Reading a nanobody interface on a DUF86 protein

A leucine sits on a helix of the target with an aspartate one turn before it and a glutamate just after it, a hydrophobic side chain in charged surroundings. The target is a DUF86 domain-containing protein from candidate division MSBL1, and the binder is a nanobody. All structures and outcomes here are computed, and no experiment supports the statements about binding.

Target sequence: MDQERIDRYLEKLLRVRERSGNLEEWLAEGSEPLLTNTERRLATYKAFQEVVEAITDVCAMFAADNEMGVGDDYENLDKAAGRLYDEKIKRGLETANGLRNRIVHEYNKFENRRALENMKGLLKTIKMFEKEARGWIRSR

Starting nanobody: DVQLQASGGGSVQAGGSLRLSCVASQNITRFKFLGWYRQVPGSQRERVALIAGSLELYAGSVEGRFTISRDNAKNSIYLQMNNLKPEDSAVYYCRAKRNISYWGQGTQVTVSS

Predicted complex (target, then binder):
């Protein structure tokens, strides 16, 4: 794999690390502060969307680079599991992708508290993905 | 156009240390990737160490022995190489990338047993 392709992977992983750092900060005291701060809440949703999109982009790149065909986000997560990242976190990543999809279609729904709490619960999974994908890149 | 000037190479006995320096003609904060690579004649250039934002990445063969760093005020990138081994002998190249890659001219490191 050439260095330009490695750079593309690292750009996506850097995005994951930086935006998950934003999420960690903004979710530090749970959902309550964000329920009454719309500006910070929308920034939190955008950061989460960017994290999930970077993760699914990396999985799509992995699928393409291994000649497995590029599918939808869930298909690419499955194709990358056990190689790019540890199979153990696949369900968590699928949950993150589902939450991102719901947030994209969410408008004035009363589910903000649940979405934010679920998002906080996914931070560990997101960090594990970044670490494991970075380990995979290191050996390339 | 970006110019990178590498220096600090030389000959050292196994177990010794060297510090490579690379000075950029532009502000290094503009680059997404800063790194050091090495090449032995007849082989492909290999990644040794790199910085991408808060990420640092090291080749397994140098982990724990080499440290990449940067000094934004001096537009410089460094590679501290400790506990050098004969297999570390190579030409070392610095790299900076924002959109395309810019490479230094190389500096020779020779480690004698």
């Amino acid at each position: 794999m050439d260095q330009e392709r490695i750079d593309r992977y690292l750009e996506k992983l850097l995005r994951v690390r930086e935006r998950s750092g934003n999420l960690e900060e903004w979710l530090a005291e749970g959902s309550e502060p964000l329920l009454t701060n719309t500006e910070r809440r929308l920034a939190t949703y955008k950061a989460f969307q960017e994290v999930v999109e970077a993760i699914t982009d990396v999985c799509a790149m992995f699928a393409a680079d291994n000649e497995m065909g590029v599918g939808d986000d869930y298909e690419n997560l499955d194709k990358a599991a056990g190689r790019l990242y540890d199979e153990k976190i696949k369900r968590g990543l699928e949950t993150a992708n589902g939450l991102r999809n719901r947030i994209v279609h969410e408008y004035n729904k009363f589910e903000n508290r649940r979405a934010l709490e679920n998002m906080k619960g996914l931070l560990k999974t997101i960090k594990m993905f970044e670490k494991e994908a970075r380990g995979w890149i290191r050996s390339r | 156009d970006v110019q990178l000037q590498a220096s600090g190479g030389g000959s050292v006995q196994a177990g010794g240390s060297l510090r490579l320096s690379c000075v950029a003609s532009q502000n290094i904060t503009r680059f997404k990737f800063l790194g050091w690579y090495r090449q032995v004649p007849g082989s492909q250039r290999e990644r040794v160490a790199l910085i991408a934002g808060s990420l640092e990445l090291y080749a397994g063969s140098v982990e724990g022995r080499f440290t990449i760093s940067r000094d934004n005020a001096k537009n410089s990138i460094y590679l501290q190489m400790n506990n050098l081994k004969p297999e570390d002998s190579a030409v070392y190249y610095c790299r900076a990338k924002r959109n395309i890659s810019y490479w230094g001219q190389g500096t020779q490191v020779t480690v004698s047993s």

Numbering runs sequentially along each chain. That leucine is Leu10, and the largely helical site also includes the target's Gln3, Glu4, Ile6, Asp7, Glu11, Leu13, Leu14, Arg17, Glu130, Arg134, Ile137, Arg138 and Arg140. Every edit is to the binder, and each variant is made from and compared with the best design so far, the incumbent.

What follows from changing Ser101 to Gly in CDR3?

Prediction: Affinity is lower, and the starting design stays. Neither residue holds a steady target contact. Elsewhere, the binder's Ser54 gains a hydrogen bond to Arg17, but its Leu50 leaves Leu10 and its Leu57 leaves Arg138. Glycine's flexibility may act indirectly to shift the fit.

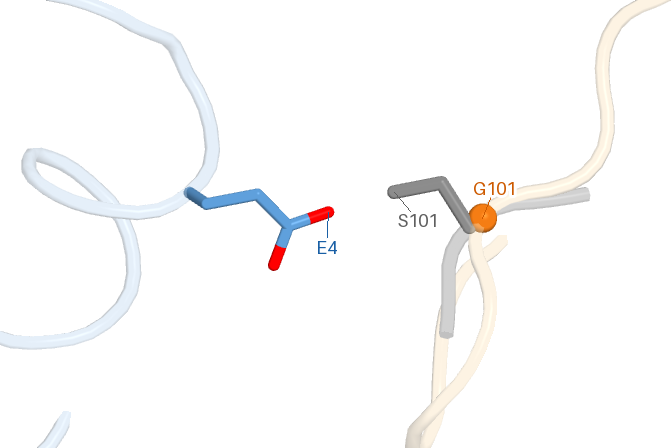
Ser101 to Gly near Glu4, with the old side chain gray, the new one orange and target residues blue. Throughout, dashed lines are the polar contacts of just the one model drawn; the text goes by what most predictions agree on, which may be fewer bonds.

How does Leu55 to His, in CDR2, compare?

Prediction: The modelled interaction gets much weaker, so the edit is dropped. Leucine lies against the target's Leu14 and Arg17. Histidine hydrogen-bonds to Arg17 and touches Arg134 but gives up Leu14, while the binder's Leu50 and Leu57 lose Leu10 and Arg138, respectively. A polar bond seems a poor trade for hydrophobic cover here.

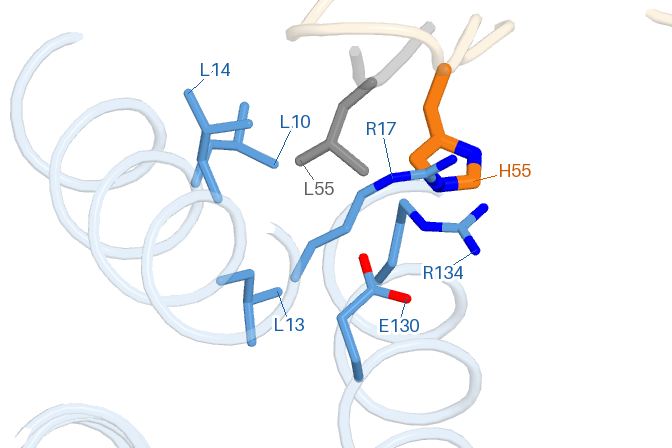
Leu55 to His among the target's Leu13, Leu14, Arg17 and Arg134.

What about Thr29 to Ser in CDR1, with Leu55 to Ile and Ser101 to Asp?

Prediction: Predicted affinity increases, and this variant becomes the incumbent. Ile55 keeps the target's Leu14 and Arg17 and adds Leu13, while positions 29 and 101 have no steady contact before or after. Wider hydrophobic cover is a plausible cause, though the edits are not separated.

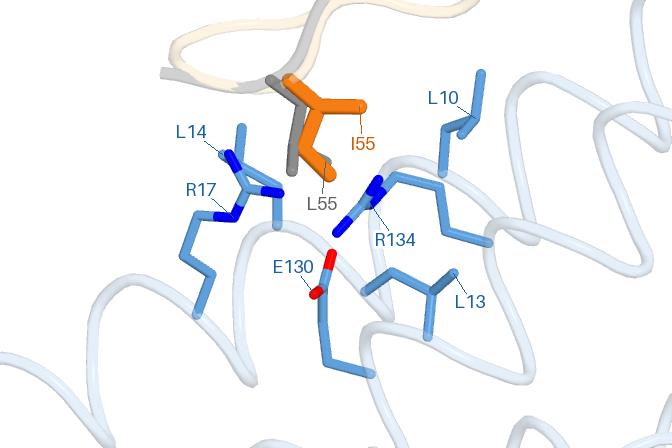
Leu55 to Ile beside the target's Leu13, Leu14 and Arg17.

What does Ala52 to Lys do in CDR2?

Prediction: Predicted affinity is far lower, and alanine stays. Alanine rests on the target's Leu10, whereas the lysine variant cannot be placed reliably. Although Glu11 is close, a long charged side chain probably fits badly against Leu10 and Leu14.

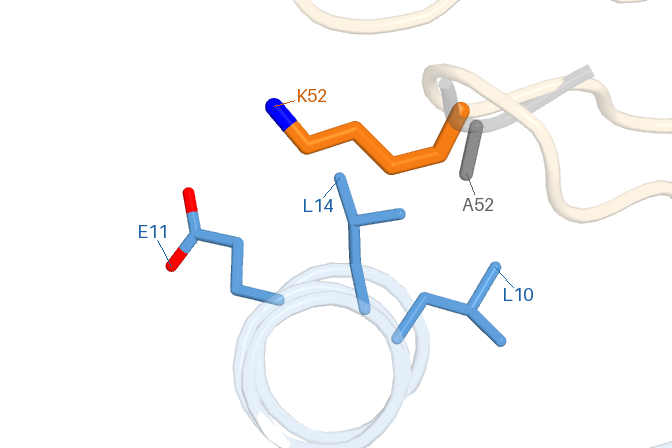
Ala52 to Lys near the target's Leu10, Glu11 and Leu14.

Suppose Ile55 to Pro joins two CDR3 edits, Arg95 to Asn and Lys97 to Arg. What results?

Prediction: The modelled interaction weakens sharply, and the incumbent holds. No trustworthy binding geometry emerges. In the incumbent, Ile55 covers Leu13, Leu14 and Arg17, Arg95 touches Gln3, and both Arg95 and Lys97 form salt bridges with the target's Asp7. Asparagine removes a charge and proline constrains the backbone, but blame cannot be assigned.

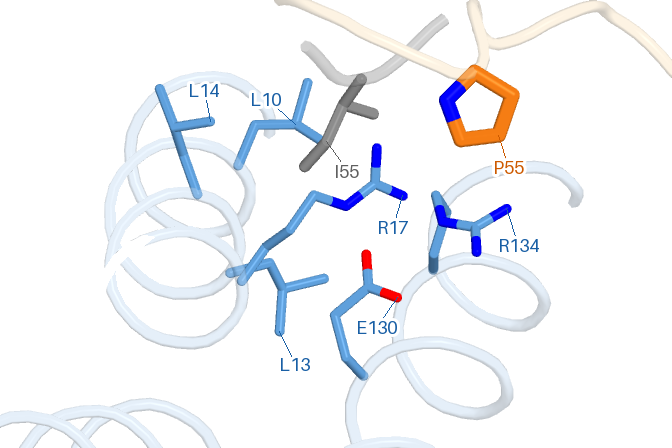
Ile55 to Pro near Leu13, Leu14 and Arg17, with the variant laid onto the earlier design's pose.

Where do Ser29 to Thr, Phe33 to Ile in CDR1, and Ile55 to Leu lead?

Prediction: Predicted affinity is essentially unchanged, and none is carried forward. Position 29 still has no steady contact. Phe33 spans the target's Asp7, Leu10 and Glu11, while Ile33 reaches only Asp7. The binder's Lys32 loses its salt bridge to Glu11, and its Glu63 gains packing on Arg138. Leu55 matches isoleucine's contacts, so reaching Leu13 does not require isoleucine.

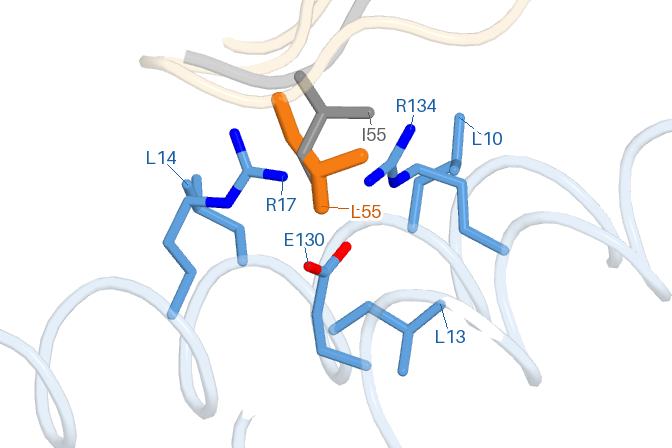
Ile55 to Leu beside the target's Leu13, Leu14 and Arg17.

How does CDR2 respond to Ile55 to Thr, Leu57 to Ala and Tyr58 to Phe?

Prediction: Predicted affinity decreases steeply, and the variant is set aside. Its position on the target is uncertain. Before the edits, Ile55 covers Leu13, Leu14 and Arg17, Leu57 lies against Leu10, Arg134 and Arg138, and Tyr58 only grazes Arg138. Shrinking both aliphatic side chains may remove too much nonpolar surface.

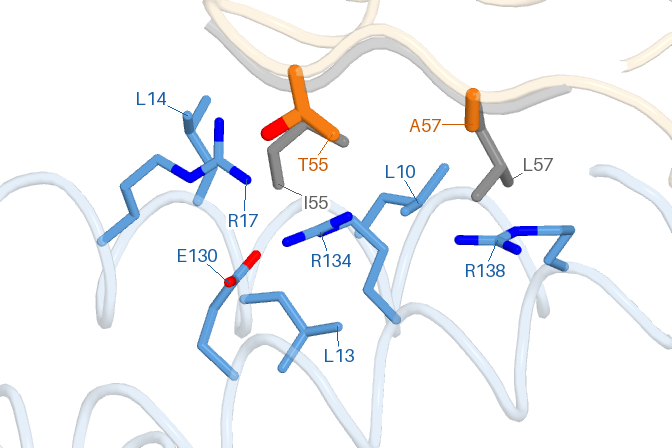
Ile55 to Thr and Leu57 to Ala near Leu10, Leu14, Arg134 and Arg138, laid onto the earlier design's pose.

What happens with Lys32 to Arg in CDR1, Phe33 to Ile and Ala52 to Leu?

Prediction: The modelled interaction gets stronger, giving a new incumbent. Arg32 preserves the salt bridge to the target's Glu11, and Ile33 again keeps only Asp7. Where alanine meets just Leu10, Leu52 also reaches Glu11 and Leu14. It may fill space that the phenylalanine leaves, although no edit is isolated.

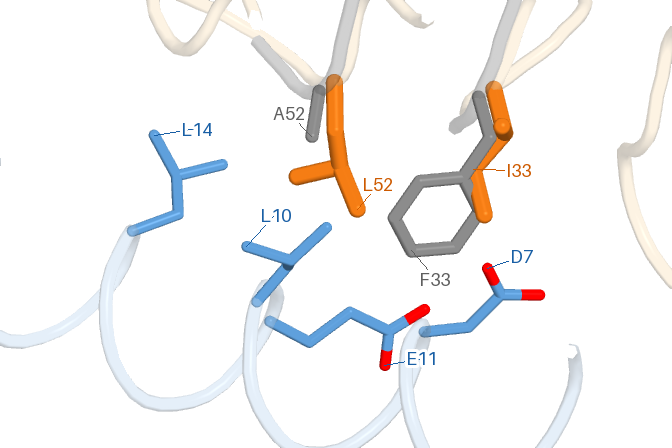
Ala52 to Leu and Phe33 to Ile beside the target's Asp7, Leu10, Glu11 and Leu14.

How does a variant with Arg32 to Lys, Leu52 to Gly and Ile55 to Leu fare?

Prediction: Predicted affinity is much lower, leaving the incumbent in place. Lys32 only brushes the target's Glu11, losing the salt bridge, and Gly52 retains just a faint touch on Leu14. Leu55 adds Leu10, Arg17 and Arg134, and the binder's Ile33, Glu63 and Lys97 gain packing too. These gains apparently cannot offset the lost bridge and the gap at 52.

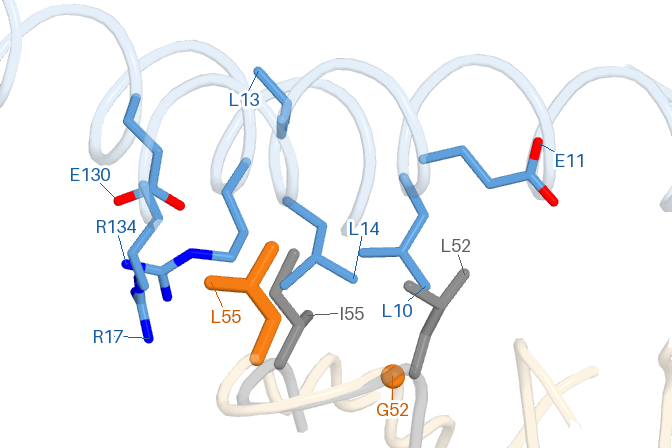
Ile55 to Leu and Leu52 to Gly near the target's Leu10, Glu11, Leu13 and Leu14.

What is the effect of Glu56 to Leu in CDR2?

Prediction: The modelled interaction stays about level, and glutamate remains. Neither side chain steadily engages the target, so the added hydrophobic surface presumably has nothing to meet.

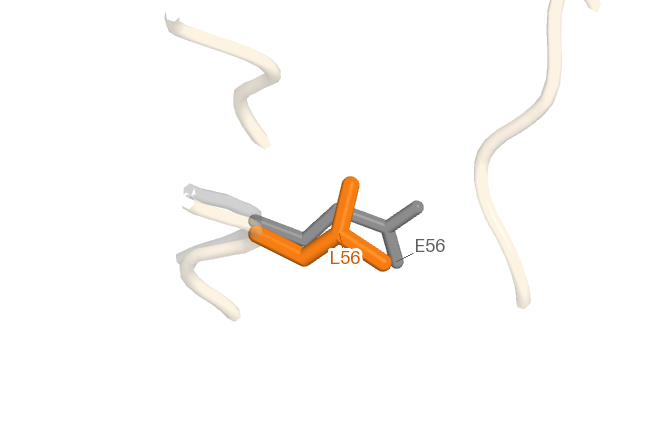
Glu56 to Leu, with no target residue close enough to be drawn.

And Asp101 to Thr?

Prediction: Predicted affinity is higher, and this variant takes over as the incumbent. Aspartate has no steady contact, while threonine just skims the target's Glu4. Removing a negative charge near that glutamate may help, but so faint a contact does not explain the gain.

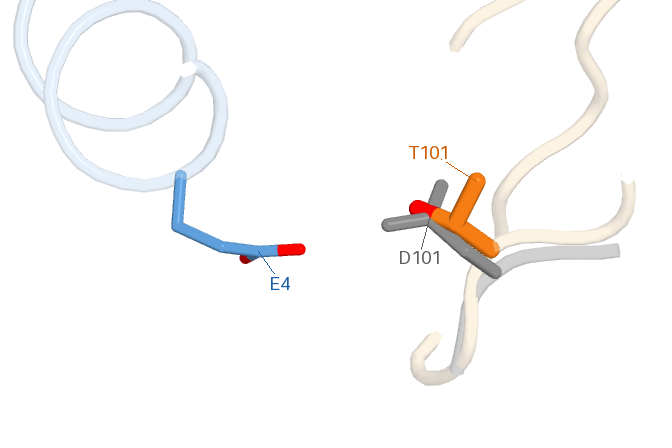
Asp101 to Thr near the target's Glu4.

What comes of Leu50 to Phe in CDR2?

Prediction: The modelled interaction becomes far weaker, so leucine is kept. Both residues sit against the target's Leu10. The binder's Arg47 picks up Ile6, while its Arg32 loses packing on Glu11. These changes explain little of the drop, though the rigid ring may be too bulky here.

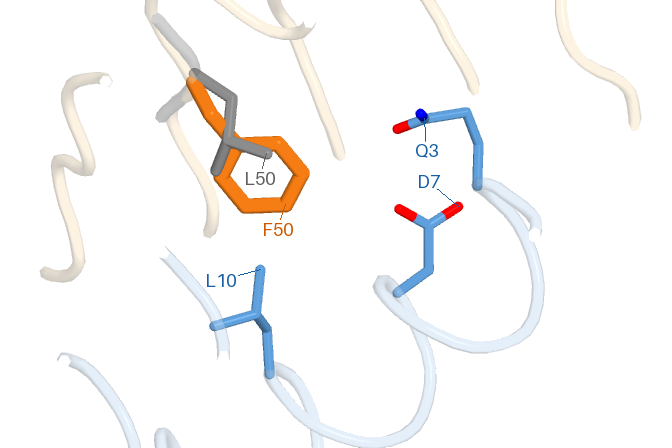
Leu50 to Phe near the target's Gln3, Asp7 and Leu10.

How do Leu50 to Met, Leu52 to Phe and Gly53 to Thr work together in CDR2?

Prediction: Predicted affinity decreases greatly, and all are discarded. Positions 50 and 52 keep their partners, Thr53 presses on the target's Leu14 where glycine hardly reaches, and Ile55 gains Arg17. However, the binder's Tyr37 loses its hydrogen bond to Gln3, Ser54 its backbone bond to Arg17, and Arg32 its packing on Glu11. Extra bulk may displace these surrounding contacts.

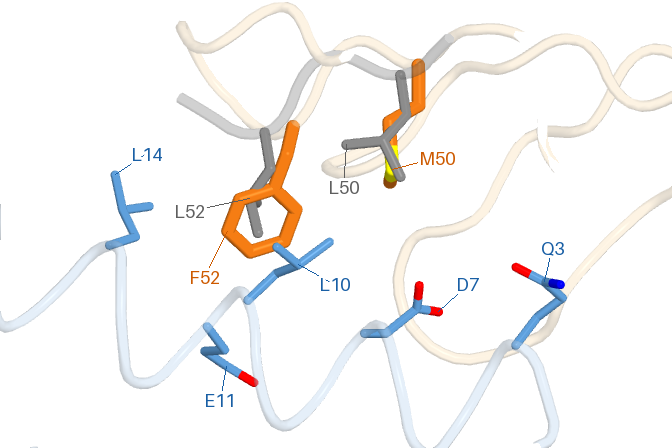
Leu52 to Phe and Leu50 to Met around the target's Leu10, Glu11 and Leu14.

What if Arg32 to Lys and Ile55 to Leu accompany Thr101 to Ser?

Prediction: Predicted affinity is far lower, and the incumbent stands. Lys32 again trades the salt bridge for a glancing contact with the target's Glu11. Leu55 keeps Leu13 and Leu14 and adds Arg17, but the binder's Ser54 loses a hydrogen bond to that arginine, and Ser101 makes no steady contact with Glu4. The missing bridge is a likely contributor, though it is not tested alone.

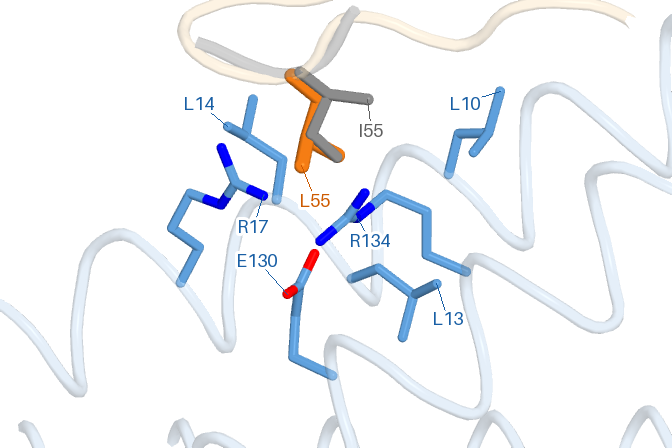
Ile55 to Leu next to the target's Leu13, Leu14 and Arg17.

What do Arg32 to Asn, Ile55 to Gln and, in CDR2, Ala59 to Tyr produce?

Prediction: The modelled interaction gets much weaker, and the edits are not kept. Asn32 touches the target's Leu14 and Glu11, but a hydrogen bond replaces the salt bridge. Gln55 abandons Leu13 and Leu14 for Arg17 and Arg134, hydrogen-bonding to Arg17 as histidine does. Tyr59 makes a new contact with Arg138, and the binder gains a few others, yet its Arg47 loses backbone bonds to Ile137 and Arg138 and its Leu50 leaves Leu10. The new contacts seem unable to replace charge pairing and hydrophobic cover.

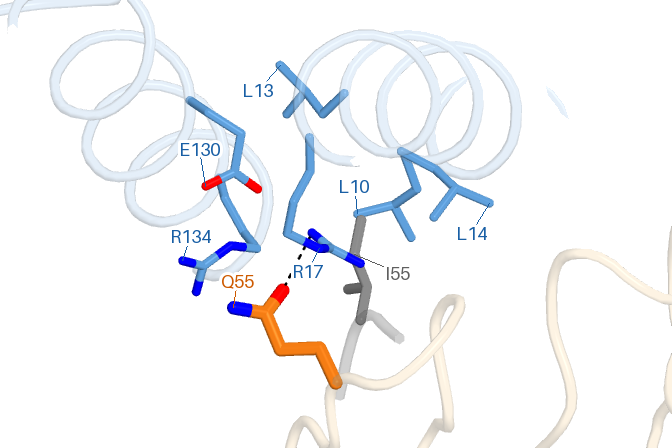
Ile55 to Gln among the target's Leu13, Leu14, Arg17 and Arg134.

The best design overall is the Asp101 to Thr variant, with a confidently modelled interface and far higher predicted affinity than the start. Its net edits are Thr29 to Ser, Lys32 to Arg, Phe33 to Ile, Ala52 to Leu, Leu55 to Ile and Ser101 to Thr.

Final nanobody: DVQLQASGGGSVQAGGSLRLSCVASQNISRFRILGWYRQVPGSQRERVALILGSIELYAGSVEGRFTISRDNAKNSIYLQMNNLKPEDSAVYYCRAKRNITYWGQGTQVTVSS

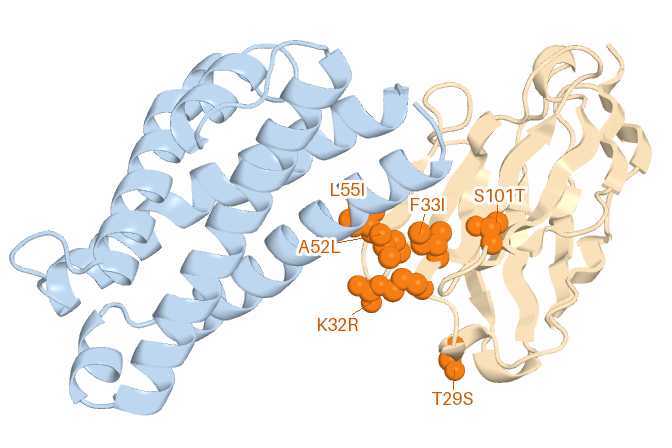
The whole final complex, target pale blue and binder pale orange, with side chains that differ from the start as orange spheres.

The predictions favor a binder that covers the target's Leu10, Leu13 and Leu14 with medium-sized aliphatic side chains: leucine at 50, 52 and 57, and isoleucine or possibly leucine at 55. Around that patch they favor complementary charges, with the binder's Arg32 meeting Glu11, Arg95 and Lys97 meeting Asp7, Lys97 also meeting Glu4, and Glu63 meeting Arg138. Hydrogen bonds run from the binder's Tyr37 to Gln3, Ser54 to Arg17, and Arg47 to the backbone of Ile137 and Arg138, though these positions and Glu63 are never edited. Threonine is preferred at 101, at the edge of the interface.

The clearest things to avoid are phenylalanine at 50, lysine at 52, histidine at 55 and glycine at 101. With less certainty, because the edits come in groups, the predictions also disfavor other polar residues at 55, shrinking 52 or 57, crowding 52 and 53, and giving up the positive charge at 32 or 95.